User: The target is a FAS1-like dehydratase domain-containing protein from Nocardiaceae.

Target sequence: MTVTVRETVPAIVEKVGCHYIPPHDYEVGREQIREFARSVHDDHPAHRLETAAAGLGYSTLIAPVTFVSVIGTRLLPELFAHLLIGYSVSDVLHTDQQILLRRPLRVGDRVSSDLCLESFRQSAGSDVMVTSNTVTDKEGIEVITCRTTFVARTGGYTDPAIATALRNLMRS

Starting minibinder: MIEVEAEGEVDAEVFARAIFAHLGGEPAYLDLVQDFYPGKRPVLVISSEKLSPDPTLYTIRLRAVD

The predicted pose of the binder on its target:
Amino acid sequence: MTVTVRETVPAIVEKVGCHYIPPHDYEVGREQIREFARSVHDDHPAHRLETAAAGLGYSTLIAPVTFVSVIGTRLLPELFAHLLIGYSVSDVLHTDQQILLRRPLRVGDRVSSDLCLESFRQSAGSDVMVTSNTVTDKEGIEVITCRTTFVARTGGYTDPAIATALRNLMRS
Amino acid sequence: MIEVEAEGEVDAEVFARAIFAHLGGEPAYLDLVQDFYPGKRPVLVISSEKLSPDPTLYTIRLRAVD
């Protein structure tokens, strides 16, 4: 019996540059904003009190900037099923995020997401994936562009000694 | 437009629990953070920059501290 170790291009590479638009909009809720802000200890009153938001010129509560992560988290199953193929959410660490904020999300906003796998690379024993979510309102105007970096260990096991042993075997 | 300032550090475990609560289950993410940063405390470092002409760029980075 011949055991052949074959170098293969990870299947995810075929998804670089691909987009996926989930078919369901997200509606920004008043209580979701309040609960998120309280949970992360963001005490800004514009996230809790309609009168405080009005004092800043908004007709409704506004979400914290980081609230877009709630939207992103609800889309994780679709992100992995359509774009981050071969990975599971339990294999990746969310290390970096950039948020281009054109305006705050407001109660009652209905937004759609355009997900993209922008890059995949392997470096120093890690798989690095950069994704984006372009968030648009119902008029098609971009509200947020969110770019997220996910890191997984190449080979998917976190014990460095075992990962190193497997990597050395595959090289030979 | 008036923006809410989001600079400083946020406890990454608190943040992760807040966003994963919307999924109704225990997040594997917290276990993975400990696998990558054993024995350290994870934080999210948040900074912002107003771009000319617009928009505001927020940068969030996971950092582990002793």

Model: All structures and outcomes here come from computation, not from experiment.

User: Binder I2 touches target L56 and makes a backbone hydrogen bond to target Y58; binder Y29 rests on target L93 and hydrogen-bonds to H94's backbone. Is I2→W + Y29→S favourable for binding?

Model: No, it is predicted to be strongly unfavourable, so the start remains the reference. The variant cannot be placed reliably. Serine may be too short to replace tyrosine, or tryptophan too bulky.

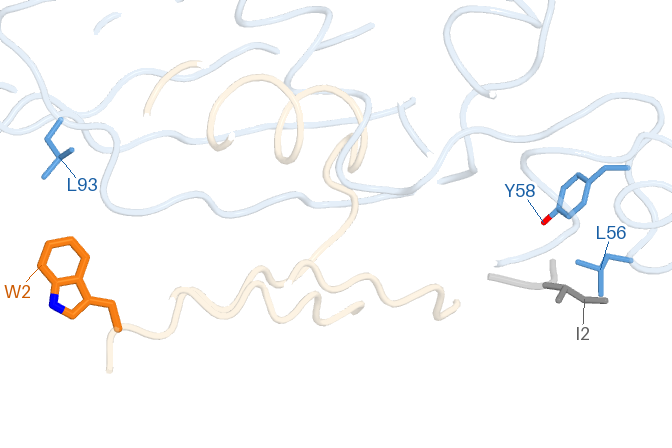
Binder I2→W overlaid on the earlier pose, old side chain gray and new orange, with target L56, Y58 and L93 in blue. Here and below, any dashes link polar atoms that lie close in one sampled model; the text follows the consensus of the predictions, so the two can differ.

User: Binder L57 touches target Q98 and L100; binder L62 touches target L93 and T95, pairing backbones with the latter. Is L57→M + L62→Q a help, a hindrance or neither?

Model: A large predicted hindrance, and the reference stays. No dependable binding arrangement emerges. Polar glutamine may suit its partly greasy surroundings poorly, though methionine could contribute.

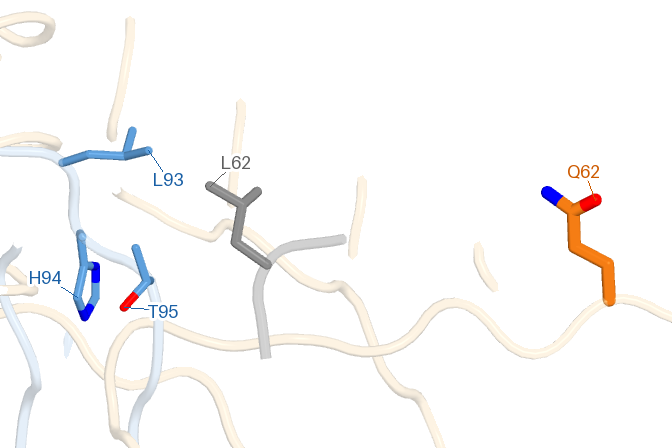
Binder L62→Q overlaid on the earlier pose, with target L93, H94 and T95.

User: Binder L23 sits against target T73, and binder D35 grazes target R153. Does L23→N + D35→R bind more or less avidly than the reference?

Model: Far more avidly, by prediction, and it becomes the reference. N23 only brushes target H94, and R35 has no lasting partner. However, the binder shifts, bringing its V14, F15 and R17 against target D42, V65 and V40 respectively, while its L32 leaves target V92. Reseating the first helix may explain the gain, but neither change can be credited alone.

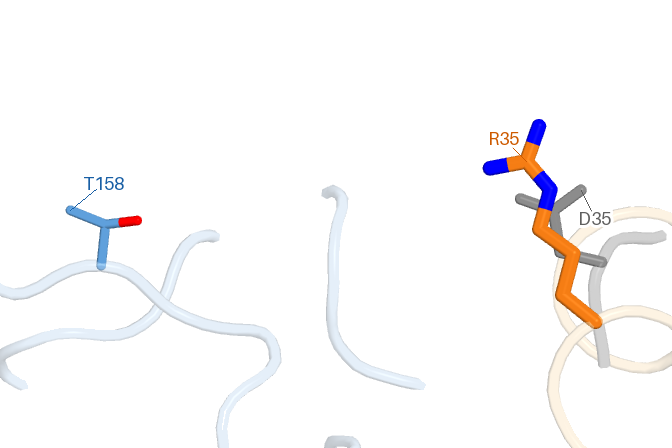
Binder D35→R, with target T158.

User: Binder F36, in the second helix, lies against target L93, V151 and A152; binder Y37 also meets L93. Is F36→L + Y37→G better, worse or a tie?

Model: Far worse in the predictions, so both are dropped. The binder's placement becomes uncertain. Removing both rings probably strips cover from this hydrophobic patch, and glycine may loosen the loop.

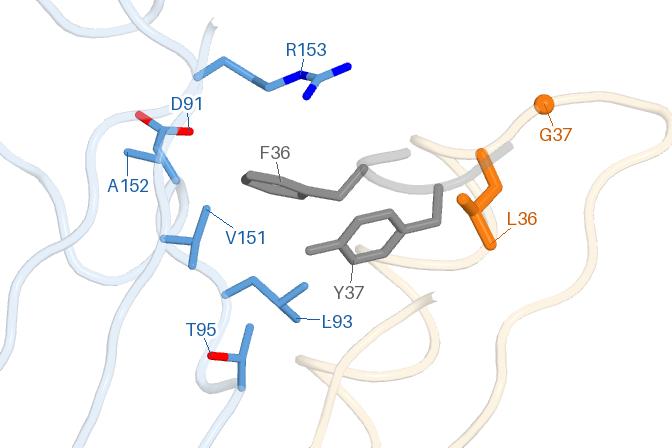
Binder F36→L + Y37→G overlaid on the earlier pose, with target L93, V151, A152 and R153.

User: Binder V33 touches target L93, while binder I60 touches target Q97 and pairs with its backbone. Is V33→M + I60→Y favourable?

Model: Neutral, as computed, and the reference stands. M33 keeps its contact; Y60 keeps the pairing and spreads across target T95, D96 and Q97. Further contacts appear elsewhere without evident benefit.

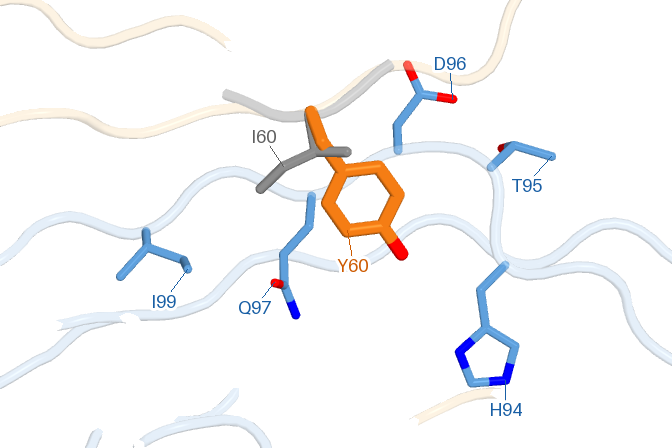
Binder I60→Y, with target T95, D96 and Q97.

User: Binder F15 rests on target V65 and T66, and binder F36 on target L93, V151 and A152. Does F15→Y + F36→E help or hinder?

Model: It is predicted to hinder greatly and is discarded. Y15 touches target F36 and T66 and hydrogen-bonds to S69, while E36 leaves the patch for target A163. The binder shifts, and its V14 and R17 lose target V40. A charge probably suits the hydrophobic patch badly, though tyrosine's hydroxyl may also disturb the fit.

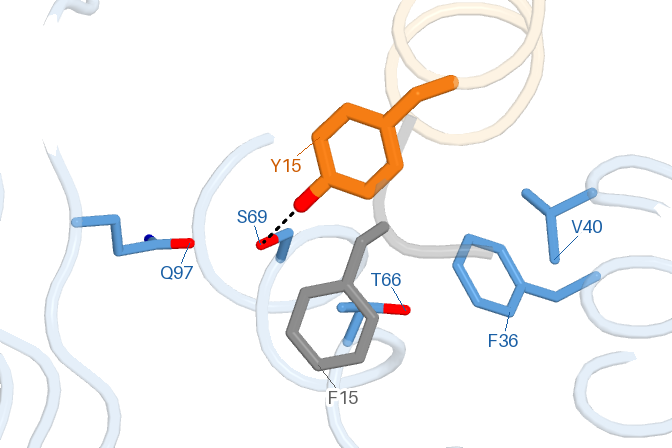
Binder F15→Y, the old binder overlaid on the new pose, with target F36, T66 and S69.

User: In the binder's first helix, I19 grazes target H94, and H22 touches target T73 and L76, hydrogen-bonding to T73. Does I19→F + H22→Q bind more or less avidly?

Model: More avidly in the model, making this the reference. F19 and binder N23 now lie against target H94, and Q22 meets target S69. The aromatic ring plausibly offers histidine a broader surface, although the two changes are not separated.

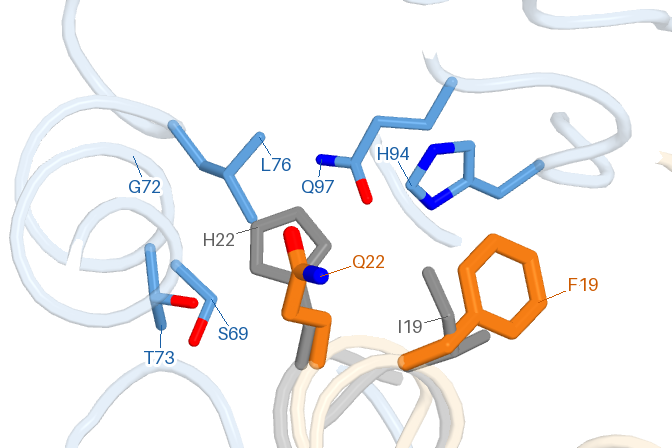
Binder I19→F + H22→Q, with target S69, T73, L76 and H94.

User: Binder D31 has no persistent target contact; binder P55, in the third strand, touches target L100 and R102. Better, worse or tie for D31→N + P55→E?

Model: Better, by prediction, and both carry forward. N31 remains unengaged, while E55 keeps target L100 and forms a salt bridge with R102. The bridge need not be the cause: removing proline may relax the strand, and N31 could act indirectly.

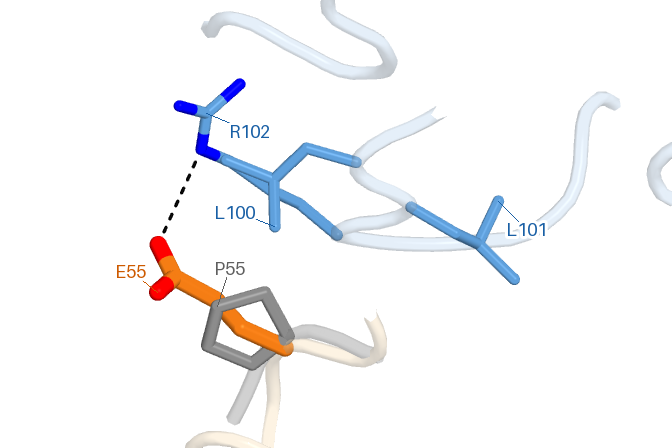
Binder P55→E, with target L100, L101 and R102.

User: Binder L32 touches target L93, and binder L62 contacts and pairs with target T95. Is L32→R + L62→I favourable?

Model: The prediction is neutral, so neither is kept. R32 still meets target L93 and adds hydrogen bonds to the backbone of V89 and V92; I62 preserves leucine's contacts. The cost of drawing arginine out of water may offset its new bonds.

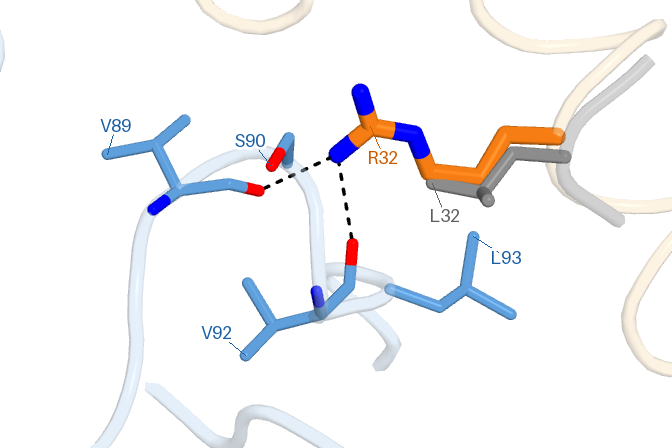
Binder L32→R, with target V89, V92 and L93.

User: Binder F15 contacts target V65 and T66, while binder A21 scarcely reaches target L169. What is the verdict on F15→L + A21→R: help, hindrance or neither?

Model: Neither, as modelled, leaving the reference unchanged. L15 retains only target T66, while R21 lies on target F36 and hydrogen-bonds to S39. A loss and a gain may cancel, or both may be minor.

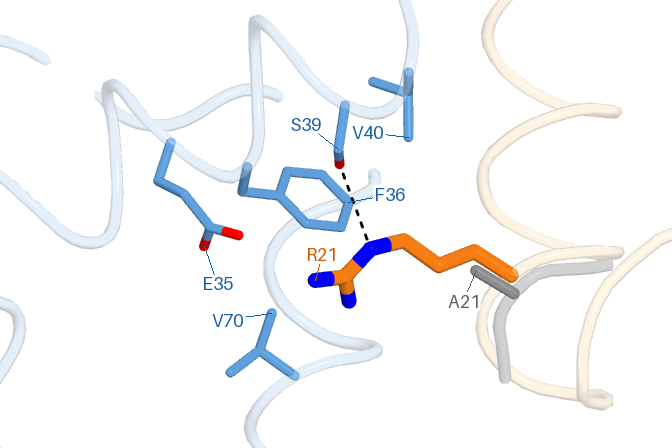
Binder A21→R, with target F36, S39 and V40.

User: Binder R17 lies against target V40 and H41, hydrogen-bonding to the latter; binder E55 touches target L100 and bridges to R102. Does R17→H + E55→D bind more or less avidly?

Model: About equally avidly, by computation, so the reference holds. H17 reproduces arginine's contacts. The shorter D55 keeps target L100 but loses the salt bridge, suggesting that the bridge contributes little.

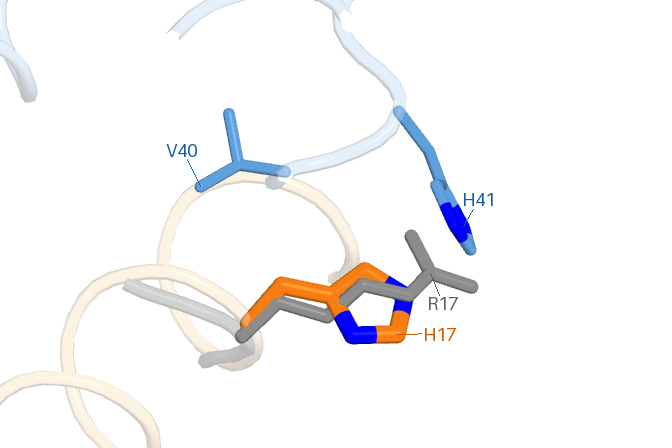
Binder R17→H, with target V40 and H41.

User: Binder R35 makes a backbone hydrogen bond to target R153, with their positive charges close together. Binder E55 has its contacts with target L100 and R102. Is R35→H + E55→T better, worse or a tie?

Model: A predicted tie, and neither is adopted. H35 skims target R153 and Y157, while T55 keeps only target L100. Relief of charge repulsion might balance the lost bonds, or neither side chain matters much.

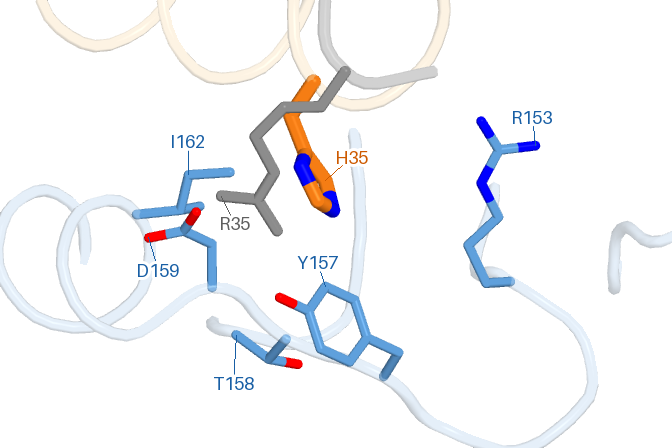
Binder R35→H, with target R153, Y157 and I162.

User: Binder Y58 rests on target V65 and L101 and pairs backbones with I99; binder R35 adjoins target R153. Is R35→H + Y58→R favourable?

Model: No, the prediction is highly unfavourable, and the reference remains. H35 meets target Y157 and I162. R58 keeps the pairing and target V65 but loses L101, and the binder shifts, pulling its F15 off target V65 and T66. Since H35 is tolerated in the previous round, the likelier cause is a charge replacing the ring between hydrophobic residues.

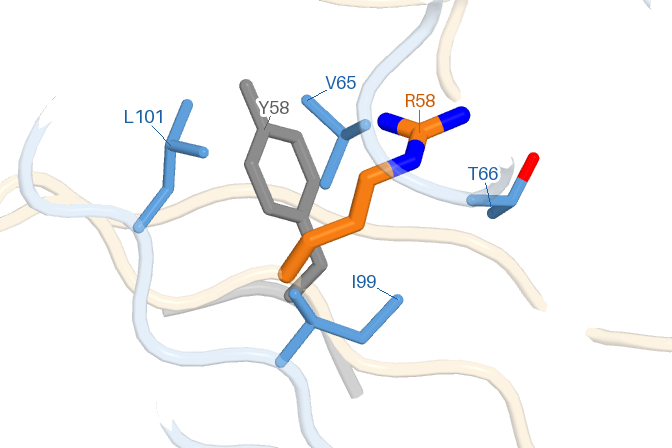
Binder Y58→R, with target V65, I99 and L101.

User: Binder E55 and L57 both touch target L100, with E55 also bridging to target R102. Is E55→L + L57→F a help or a hindrance?

Model: Neither, the predictions say, so the reference stays. L55 lies against target L100 and R102, F57 covers target Q98 and L100, and binder Y58 adds packing against target I99. Nonpolar contact may substitute for the bridge without improving on it.

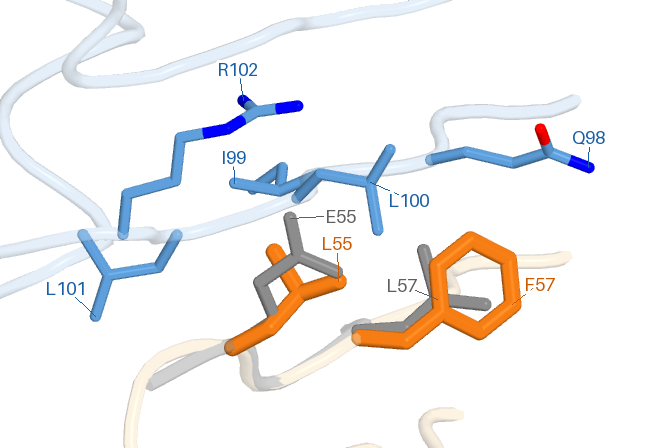
Binder E55→L + L57→F, with target Q98, L100 and R102.

User: Binder N23 touches and hydrogen-bonds to target H94; binder loop residue D54 grazes target L101 and R102. Does N23→D + D54→T bind more or less avidly?

Model: About equally, as predicted, and neither carries forward. D23 keeps the hydrogen bond and T54 stays peripheral. Binder F19 gains contacts with target H94, T95 and Q97, while binder Q22 loses its bond to Q97 and binder E55 leaves target L100. These exchanges may even out.

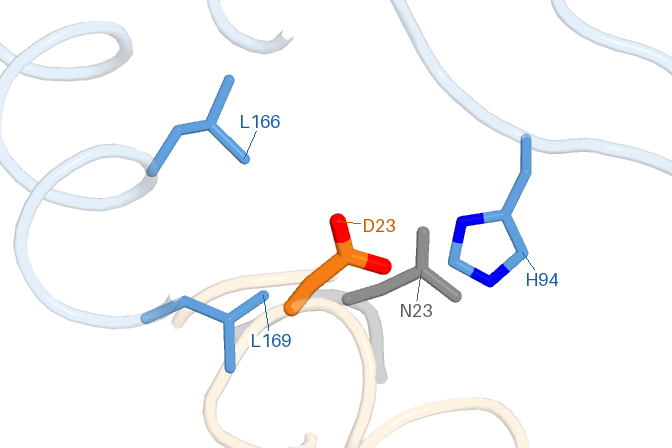
Binder N23→D, with target H94, L166 and L169.

User: Binder R17 engages target V40 and H41, and binder L57 touches target L100. Better, worse or tie for R17→L + L57→V?

Model: A computed tie, with the reference retained. L17 keeps both contacts without the hydrogen bond, while binder E13 now bonds to target H41. V57 meets target Q98 instead of L100. Both positions appear accommodating.

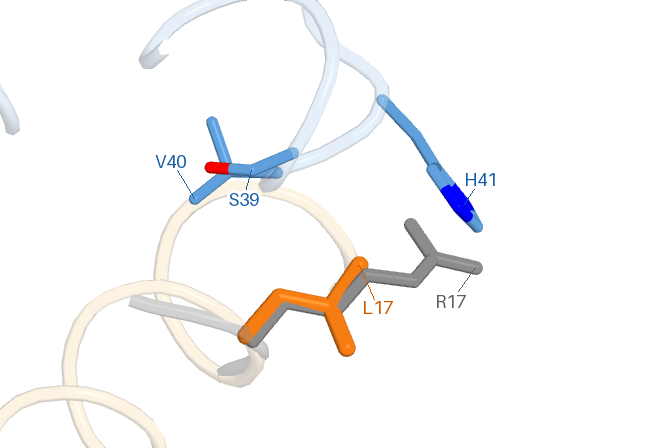
Binder R17→L, with target S39, V40 and H41.

User: Binder Y37 leans on target L93, and binder E55 meets target L100 and R102. Is Y37→F + E55→A favourable?

Model: Neutral in the model, so neither is taken up. F37 still covers target L93, while A55 hardly reaches target L100, L101 and R102. Both the hydroxyl and the salt bridge seem dispensable.

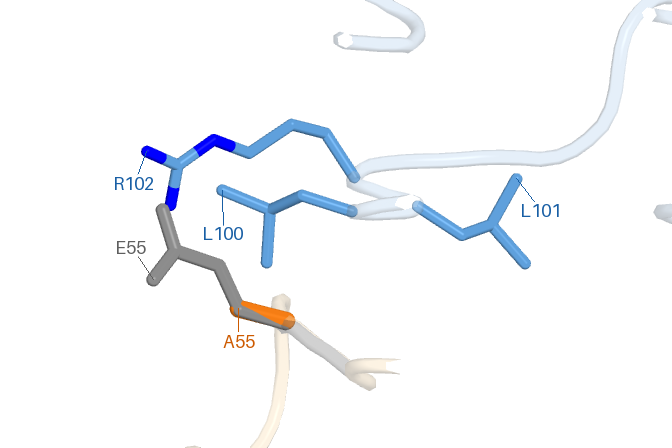
Binder E55→A, with target L100, L101 and R102.

User: Which design ranks best overall?

Model: The reference from round eight, carrying I19→F + H22→Q + L23→N + D31→N + D35→R + P55→E. It is predicted to bind far better than the start, with a confidently modelled interface.

Its sequence: MIEVEAEGEVDAEVFARAFFAQNGGEPAYLNLVQRFYPGKRPVLVISSEKLSPDETLYTIRLRAVD

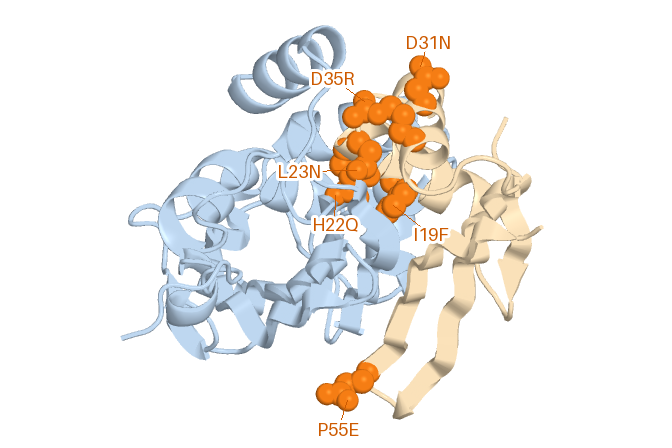
The whole final complex, target pale blue and binder pale orange, with side chains that differ from the start as orange spheres.

User: What does this target want from a binder?

Model: The predictions favour a paired strand supported by hydrophobic packing. Binder T56, Y58, I60 and L62 pair backbones with target L101, I99, Q97 and T95 respectively. Along that binder strand, they favour an aromatic at 58 and leucine or isoleucine at 62. Positions 57 and 60 tolerate other hydrophobic or aromatic residues, and 55 accepts acidic, polar or nonpolar replacements for proline.

Binder Y29, L32, V33, F36 and Y37 gather around target L93, with rings apparently preferred at 29, 36 and 37. On the first helix, the favoured set is a hydrophobic residue at 15 against target T66, with F19, Q22 and N23 around target H94.

The predictions argue against charges at binder 36 or 58, a polar residue at 62, and shrinking the rings around target L93, although paired changes leave individual blame uncertain. Extra hydrogen bonds or bulk at the rim bring no clear predicted gain.